The target, a YkgJ family cysteine cluster protein from unclassified Candidatus Bathyarchaeota (possibly one domain of it): MNEAVAVITFDPKNGTPKDLKLTTNLRFKCKRCAALCCKLGGPPLTRKDVEQIKKAGYRVNDFLEPINRNVKVLPQTCGTLKTRADGSCIFLQSDNEQKQFTCSIYDFRPALCRLYPFSFEKQGSNSIALKIIPCCMGLNNPEGEQLTEHFVASRLLEPLMEAMQML

The starting design, an 83-residue minibinder: MTEEEKKAFFRKLRAFLNEENPLEKMIEYALEILEKNPDEVPIKSSLKLFQEQLDHEPHFIDPELVEKLEKAIKKLEEKKKSQ

This is the structural model for those sequences.
Amino acid sequence: MNEAVAVITFDPKNGTPKDLKLTTNLRFKCKRCAALCCKLGGPPLTRKDVEQIKKAGYRVNDFLEPINRNVKVLPQTCGTLKTRADGSCIFLQSDNEQKQFTCSIYDFRPALCRLYPFSFEKQGSNSIALKIIPCCMGLNNPEGEQLTEHFVASRLLEPLMEAMQML
Amino acid sequence: MTEEEKKAFFRKLRAFLNEENPLEKMIEYALEILEKNPDEVPIKSSLKLFQEQLDHEPHFIDPELVEKLEKAIKKLEEKKKSQ
Repeated sequence: MNEAVAVITFDPKNGTPKDLKLTTNLRFKCKRCAALCCKLGGPPLTRKDVEQIKKAGYRVNDFLEPINRNVKVLPQTCGTLKTRADGSCIFLQSDNEQKQFTCSIYDFRPALCRLYPFSFEKQGSNSIALKIIPCCMGLNNPEGEQLTEHFVASRLLEPLMEAMQML
Repeated sequence: MTEEEKKAFFRKLRAFLNEENPLEKMIEYALEILEKNPDEVPIKSSLKLFQEQLDHEPHFIDPELVEKLEKAIKKLEEKKKSQ
């Protein structure tokens, strides 16, 4: 359940991916349900996340909460995405009955949002374990894509490498 | 709760995503904070969210913790009605 689904090894000289080993067989497809991923407070943002949201027309002071304390997990973050008092992301939109949710910036989501429900953990000096957060309706979706090396490389590797910059 | 305490609460919840059994740890933590900070929107909203996750799909979580969560939500809803 909380075991790695993939281990990625990076070249220590330039930080590029050198090896990718799958350890779990599963299917995934985001259902755009916003069931948990947008309701746990704001994710830490990379510098690239901030710039992409700015380029989309948002002002930094409207979406970025700067970090006032050293955060050991992701100390290189620019801050966190602003949230409402209930923990929901400011870009999370709901209908009048709060039964359907959409992300107003889905096409340029922060790296951690693009990686969700996959999380990562440093496993060695040059290795990252890709893990799953078991609270996503997109996991084991029979209509989903098979988690292959191609899927990881094409869909997850870029947001993973971006998120790793916050380590 | 101060604004700094609210930010720390959610920061801690998100940190659990990188650990084993994240939902279980988030529930444990939120219930601990509830004892010290009853009727705070961030805590109440999070507890309801965690219950919704349990209702959506099965999770392998300590049954005693699930029971504590259900009782806490019931008490919060009873307080809301009496106000």

The site is made mostly of target loops. The binder's first helix lies against target L40 to P43, E65, D86, G87 and I133, the start of its second meets P134, and its third reaches A35, L36, K39 and M137. Every structure and binding effect described here is a computed prediction, not a measurement.

Each step makes one or more swaps in the running best and is compared with it. Swapped residues always belong to the binder, and the partners they touch belong to the target.

## Step 1: R14, P42 and Q53

The swaps are R14→V, P42→I and Q53→D. R14 lies against target L40, G42 and P43 and hydrogen-bonds to the G41 backbone. P42 grazes A85, while Q53 touches L36 and bonds to the A35 backbone.

Predicted binding is greatly reduced, and no reliable pose emerges. Valine cannot supply arginine's reach or side-chain hydrogen bonds, a plausible cause, though the other swaps may contribute.

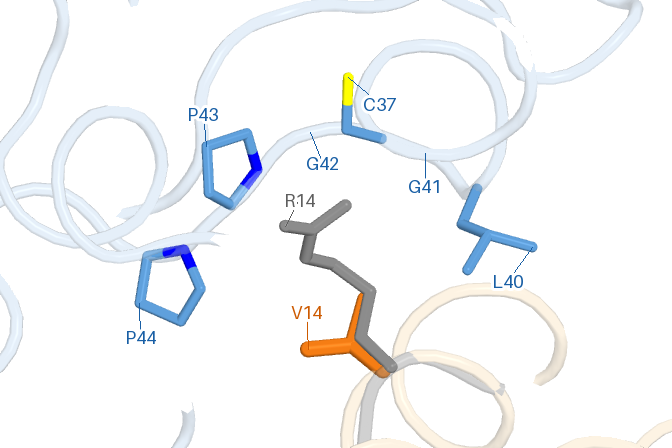
R14→V on the earlier pose near target L40 to P44, with the old side chain gray, the new one orange and target residues blue. Dashes in these pictures mark polar contacts in a single prediction; some don't hold up in repeat predictions, and the text doesn't count them.

## Step 2: N18, D55 and E57

Here N18→Y joins D55→K and E57→M. N18 only brushes target S119, E57 only brushes C136, and D55 has no lasting partner.

The predicted effect is positive, and this becomes the running best. Y18 packs against S119 and I133, M57 meets C135, and K55 stays free. Binder Q53 also gains a hydrogen bond to the C135 backbone. Added nonpolar packing probably helps, but no single swap can be credited.

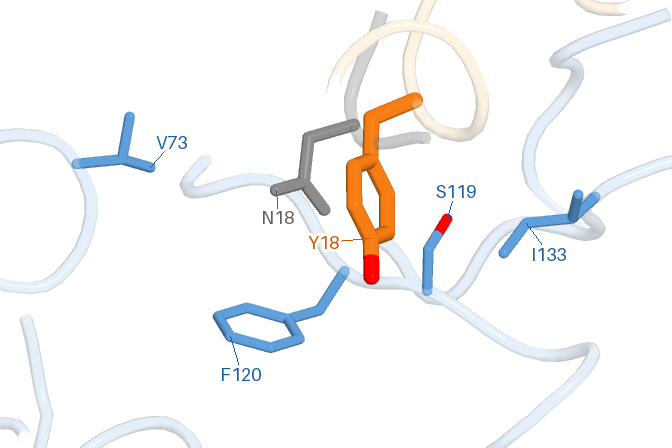
N18→Y beside target V73, S119, F120 and I133.

## Step 3: H56

H56→W replaces a histidine at the end of the third helix that rests on target M137.

Predicted binding is essentially unchanged, so histidine stays. Tryptophan covers C135 and C136 as well as M137, while binder Q53 trades its backbone partner C135 for A35. The wider contact brings no evident net gain.

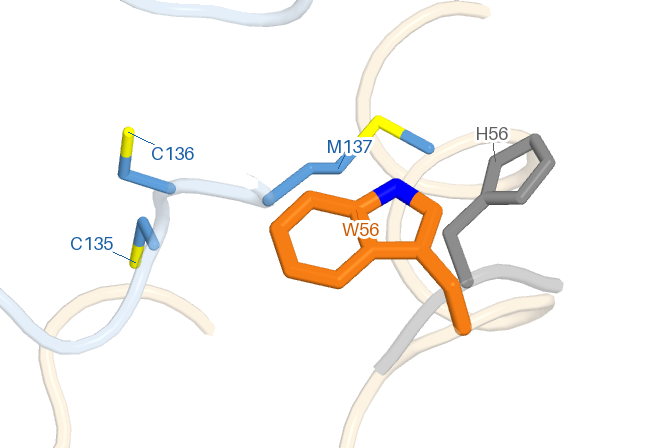
H56→W with target C135, C136 and M137.

## Step 4: Y18, E20 and L23

This step combines Y18→I, E20→Q and L23→F. Y18 sits on target S119 and I133, E20 touches N2, and L23 barely reaches C135.

The combination is expected to reduce affinity and is dropped. I18 meets V73 and L74, Q20 hydrogen-bonds to E121, and F23 packs on P134 and C135. However, the binder shifts and its K7 loses a salt bridge to E65, so the local gains may come at the expense of the overall fit.

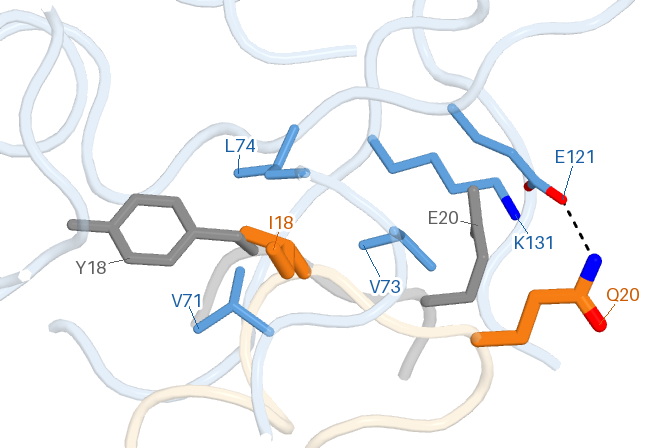
Y18→I and E20→Q near target V73, L74 and E121, with the old binder laid onto the new pose.

## Step 5: L17, Y18 and P42

Next come L17→M, Y18→W and P42→I. L17 contacts target L40 and I133, Y18 contacts S119 and I133, and P42 skims A85.

The predicted effect is negative, leaving the running best in place. M17 adds Y116 to its partners, W18 moves to V73, L74, L112 and F120, and I42 finds no stable contact. The pose again shifts, and binder K7 parts from E65. Larger hydrophobic groups may seat the helix less well, although these swaps cannot be separated.

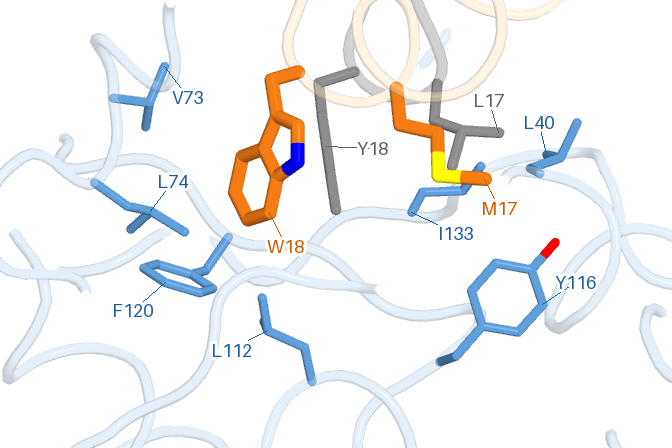
Y18→W and L17→M among target L40, L74, L112, Y116, F120 and I133.

## Step 6: E20, S45 and L49

The swaps are E20→I, S45→E and L49→M. E20 touches target N2, S45 touches D86, and L49 lies across A35, L36 and K39.

Predicted binding falls sharply, and none is kept. In a shifted pose, M49 retains leucine's partners, I20 hardly reaches N2, and E45 has no steady contact. Placing a glutamate beside the acidic D86 may cause repulsion that the small, neutral serine avoids.

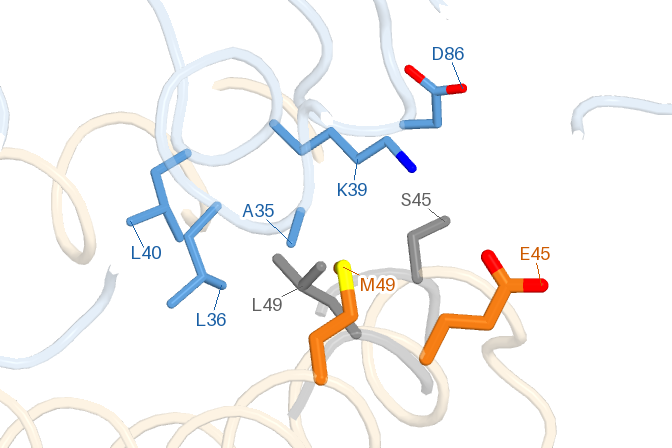
L49→M and S45→E near target A35, L36, K39 and D86.

## Step 7: K7, F10 and L49

K7→T, F10→L and L49→I are made together. K7 forms a salt bridge with target E65, F10 spans L40, G41, D86 and G87, and L49 meets A35, L36 and K39.

These swaps are expected to reduce affinity greatly and are discarded. T7 loses contact, L10 holds only G87, and I49 lets go of A35. Binder R11 takes up a salt bridge with E65, but this apparently cannot offset the thinner packing.

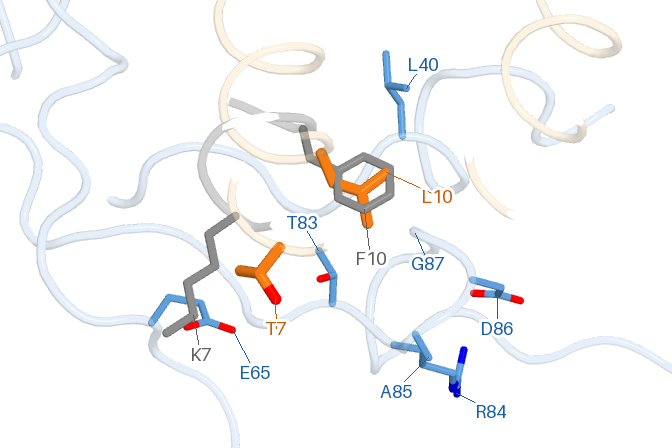
F10→L and K7→T near target L40, E65, D86 and G87.

## Step 8: H56

H56→F puts a nonpolar ring in place of the histidine on target M137.

The predicted effect is about neutral, and the swap is not adopted. F56 still touches only M137, while the first helix exchanges some contacts. As with tryptophan, a more hydrophobic ring seems to offer little here.

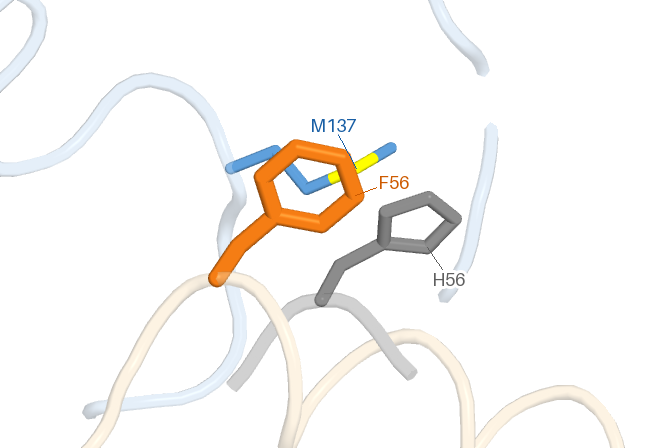
H56→F beside target M137.

## Step 9: F10

F10→Q alters the first-helix residue that covers target L40, G41, D86 and G87.

Predicted binding is reduced, so phenylalanine remains. Q10 keeps only G87, as leucine did. This lone swap suggests that the broad, flat ring matters, probably because it can lie against L40 and the exposed backbone of the glycines together.

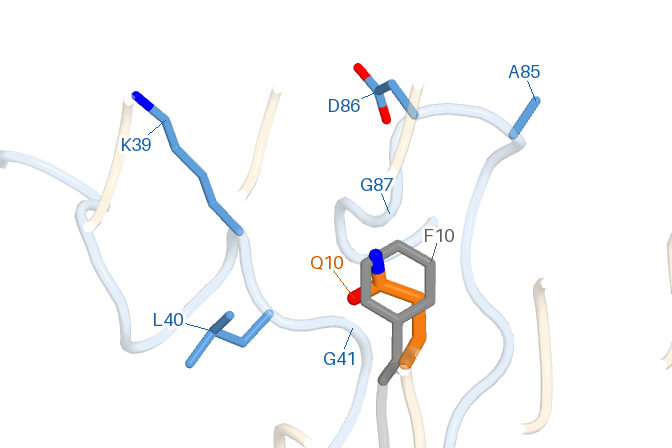
F10→Q near target L40, G41, D86 and G87.

## Step 10: H56

With H56→K, a flexible, positively charged chain replaces the ring touching target M137.

The swap is expected to enhance affinity and enters the running best. K56 still packs on M137, though it approaches the like-charged K31. The pose shifts: binder K6 meets A85, R11 makes a backbone hydrogen bond with N68, and A15 reaches N70, while K7 leaves E65. Phenylalanine produced some of the same changes without benefit, so the contacts do not readily explain the gain.

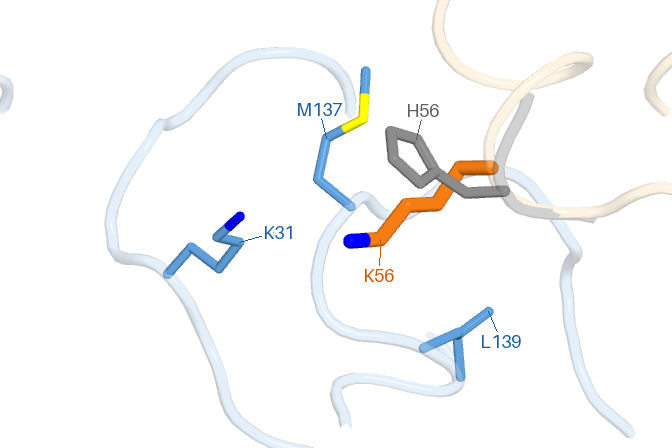
H56→K near target K31, M137 and L139, with the old binder laid onto the new pose.

## Step 11: K7, E20 and E52

This step makes K7→Q, E20→L and E52→A. K7 now rests on target A85, E20 sits near the like-charged E121, and E52 grazes M137.

The predicted effect is strongly negative, and the swaps are set aside. Q7 and L20 make only glancing contacts, and A52 has none that persist. The first helix loses its links to A85, N68 and N70, which may outweigh any relief of charge repulsion.

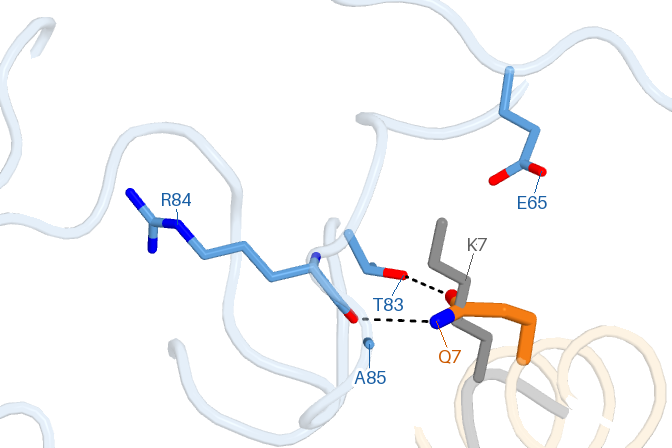
K7→Q near target E65, T83, R84 and A85.

## Step 12: K6, F10 and P22

Here the swaps are K6→D, F10→K and P22→I. K6 touches target A85, F10 covers L40, D86 and G87, and P22 meets N2 and P134.

Predicted binding is greatly reduced, with no dependable pose, and the running best stands. Losing the F10 ring is a likely contributor, given step 9. D6 also brings negative charge toward the loop bearing D86.

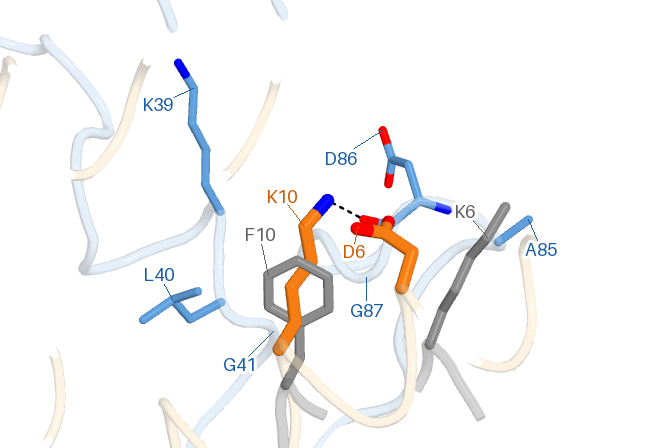
F10→K and K6→D near target L40, A85, D86 and G87.

## Step 13: Q53

Q53→N shortens a side chain that touches target L36 and P134 to C136 and hydrogen-bonds to the backbone of P134 and C136.

Predicted binding is much the same, and glutamine is retained. N53 touches L36 and C135 without those bonds. New packing by binder L23, M57 and F60 may compensate.

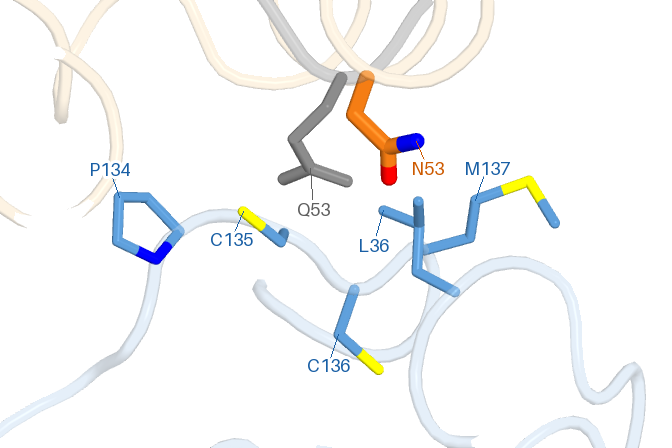
Q53→N with target L36, P134, C135 and C136.

## Step 14: E52

E52→I changes a residue that makes only slight contact with target M137.

The predicted effect is negligible, so the swap is not carried forward. I52 has no steady partner, and the pose shifts, restoring some earlier first-helix contacts while losing others. The position probably lies too far out for a hydrophobic group to help.

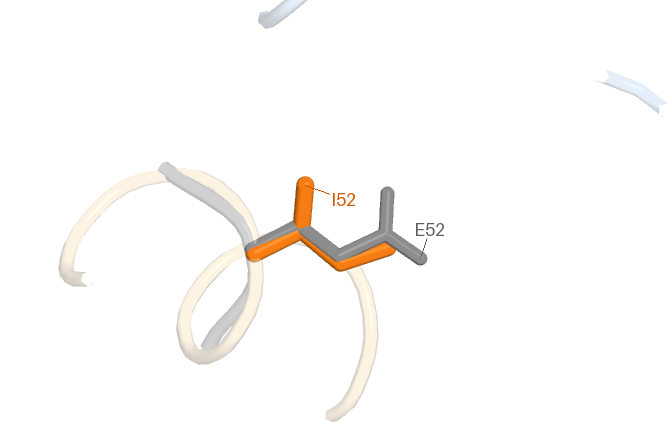
E52→I, with the old binder laid onto the new pose and no target residue close enough to draw.

## Step 15: P22

P22→L replaces the proline that opens the second helix and contacts target N2 and P134.

This swap is expected to reduce affinity, and proline stays. L22 makes no lasting contact, while binder R11 loses N68 and Y18 loses V71. Proline's compact, rigid ring probably both fits the surface and shapes the turn between the helices.

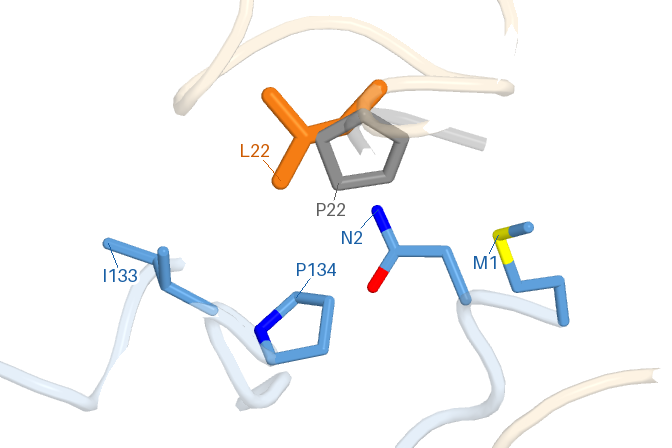
P22→L near target M1, N2, I133 and P134.

## Step 16: L49

L49→M is now made alone, where leucine lies on target A35 and L36.

Predicted binding is effectively unchanged, and leucine is kept. M49 holds both partners and adds K39. Either side chain seems to fit, which points toward the other swaps as the source of the loss in step 6.

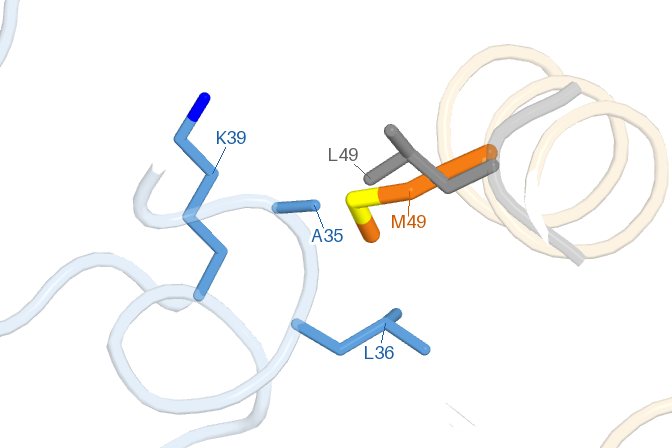
L49→M with target A35, L36 and K39.

## Step 17: N37

N37→L changes a loop residue with no steady target contact.

Predicted binding is improved, and the swap is kept. L37 has no steady contact either, but binder L13 gains L40, P22 gains I133 and L23 gains P134, while L49 leaves A35 and L36. The effect is presumably indirect, perhaps through how the binder's helices settle together.

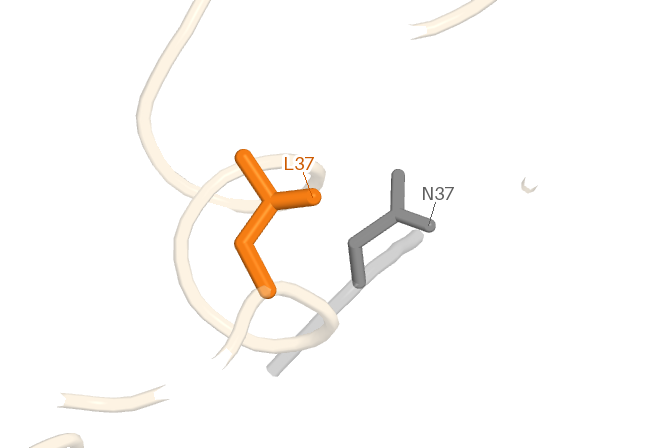
N37→L, with the old binder laid onto the new pose and no target residue near enough to show.

## The resulting design

The overall best carries N18→Y, N37→L, D55→K, H56→K and E57→M. Its predicted binding is greatly improved over the start, and its interface is modelled with confidence.

Its sequence is: MTEEEKKAFFRKLRAFLYEENPLEKMIEYALEILEKLPDEVPIKSSLKLFQEQLKKMPHFIDPELVEKLEKAIKKLEEKKKSQ

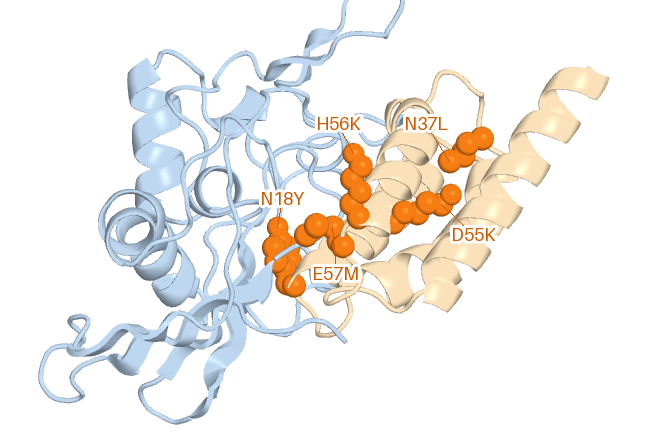
The final complex, with the target pale blue, the binder pale orange and side chains that differ from the start as orange spheres.

## What this target wants

The predictions favor nonpolar packing around target L40 and I133 to C135, supported by hydrogen bonds to loop backbones. The clearest preferences are the aromatic F10, over target L40, D86 and G87, and the rigid P22, beside I133. Binder R14 bonds to the backbone of C37, L40 and G41, and Y18 fits among P44, V71, L74 and L112, although neither was changed alone.

On the other side, binder F50, L54, M57 and F60 give hydrophobic cover around target P134 and C135, while the small, polar S45 and S46 hydrogen-bond to K39. Binder position 49 accepts leucine or methionine, and 53 accepts glutamine or asparagine. Lysine is favored over rings at 56, and leucine over asparagine at 37, apparently for indirect reasons.

The predictions argue against replacing F10 or P22 and, less firmly, against shortening K7 or R14 or placing acidic residues near target D86. Extra hydrophobic bulk at binder positions 52 and 56 brings no predicted gain.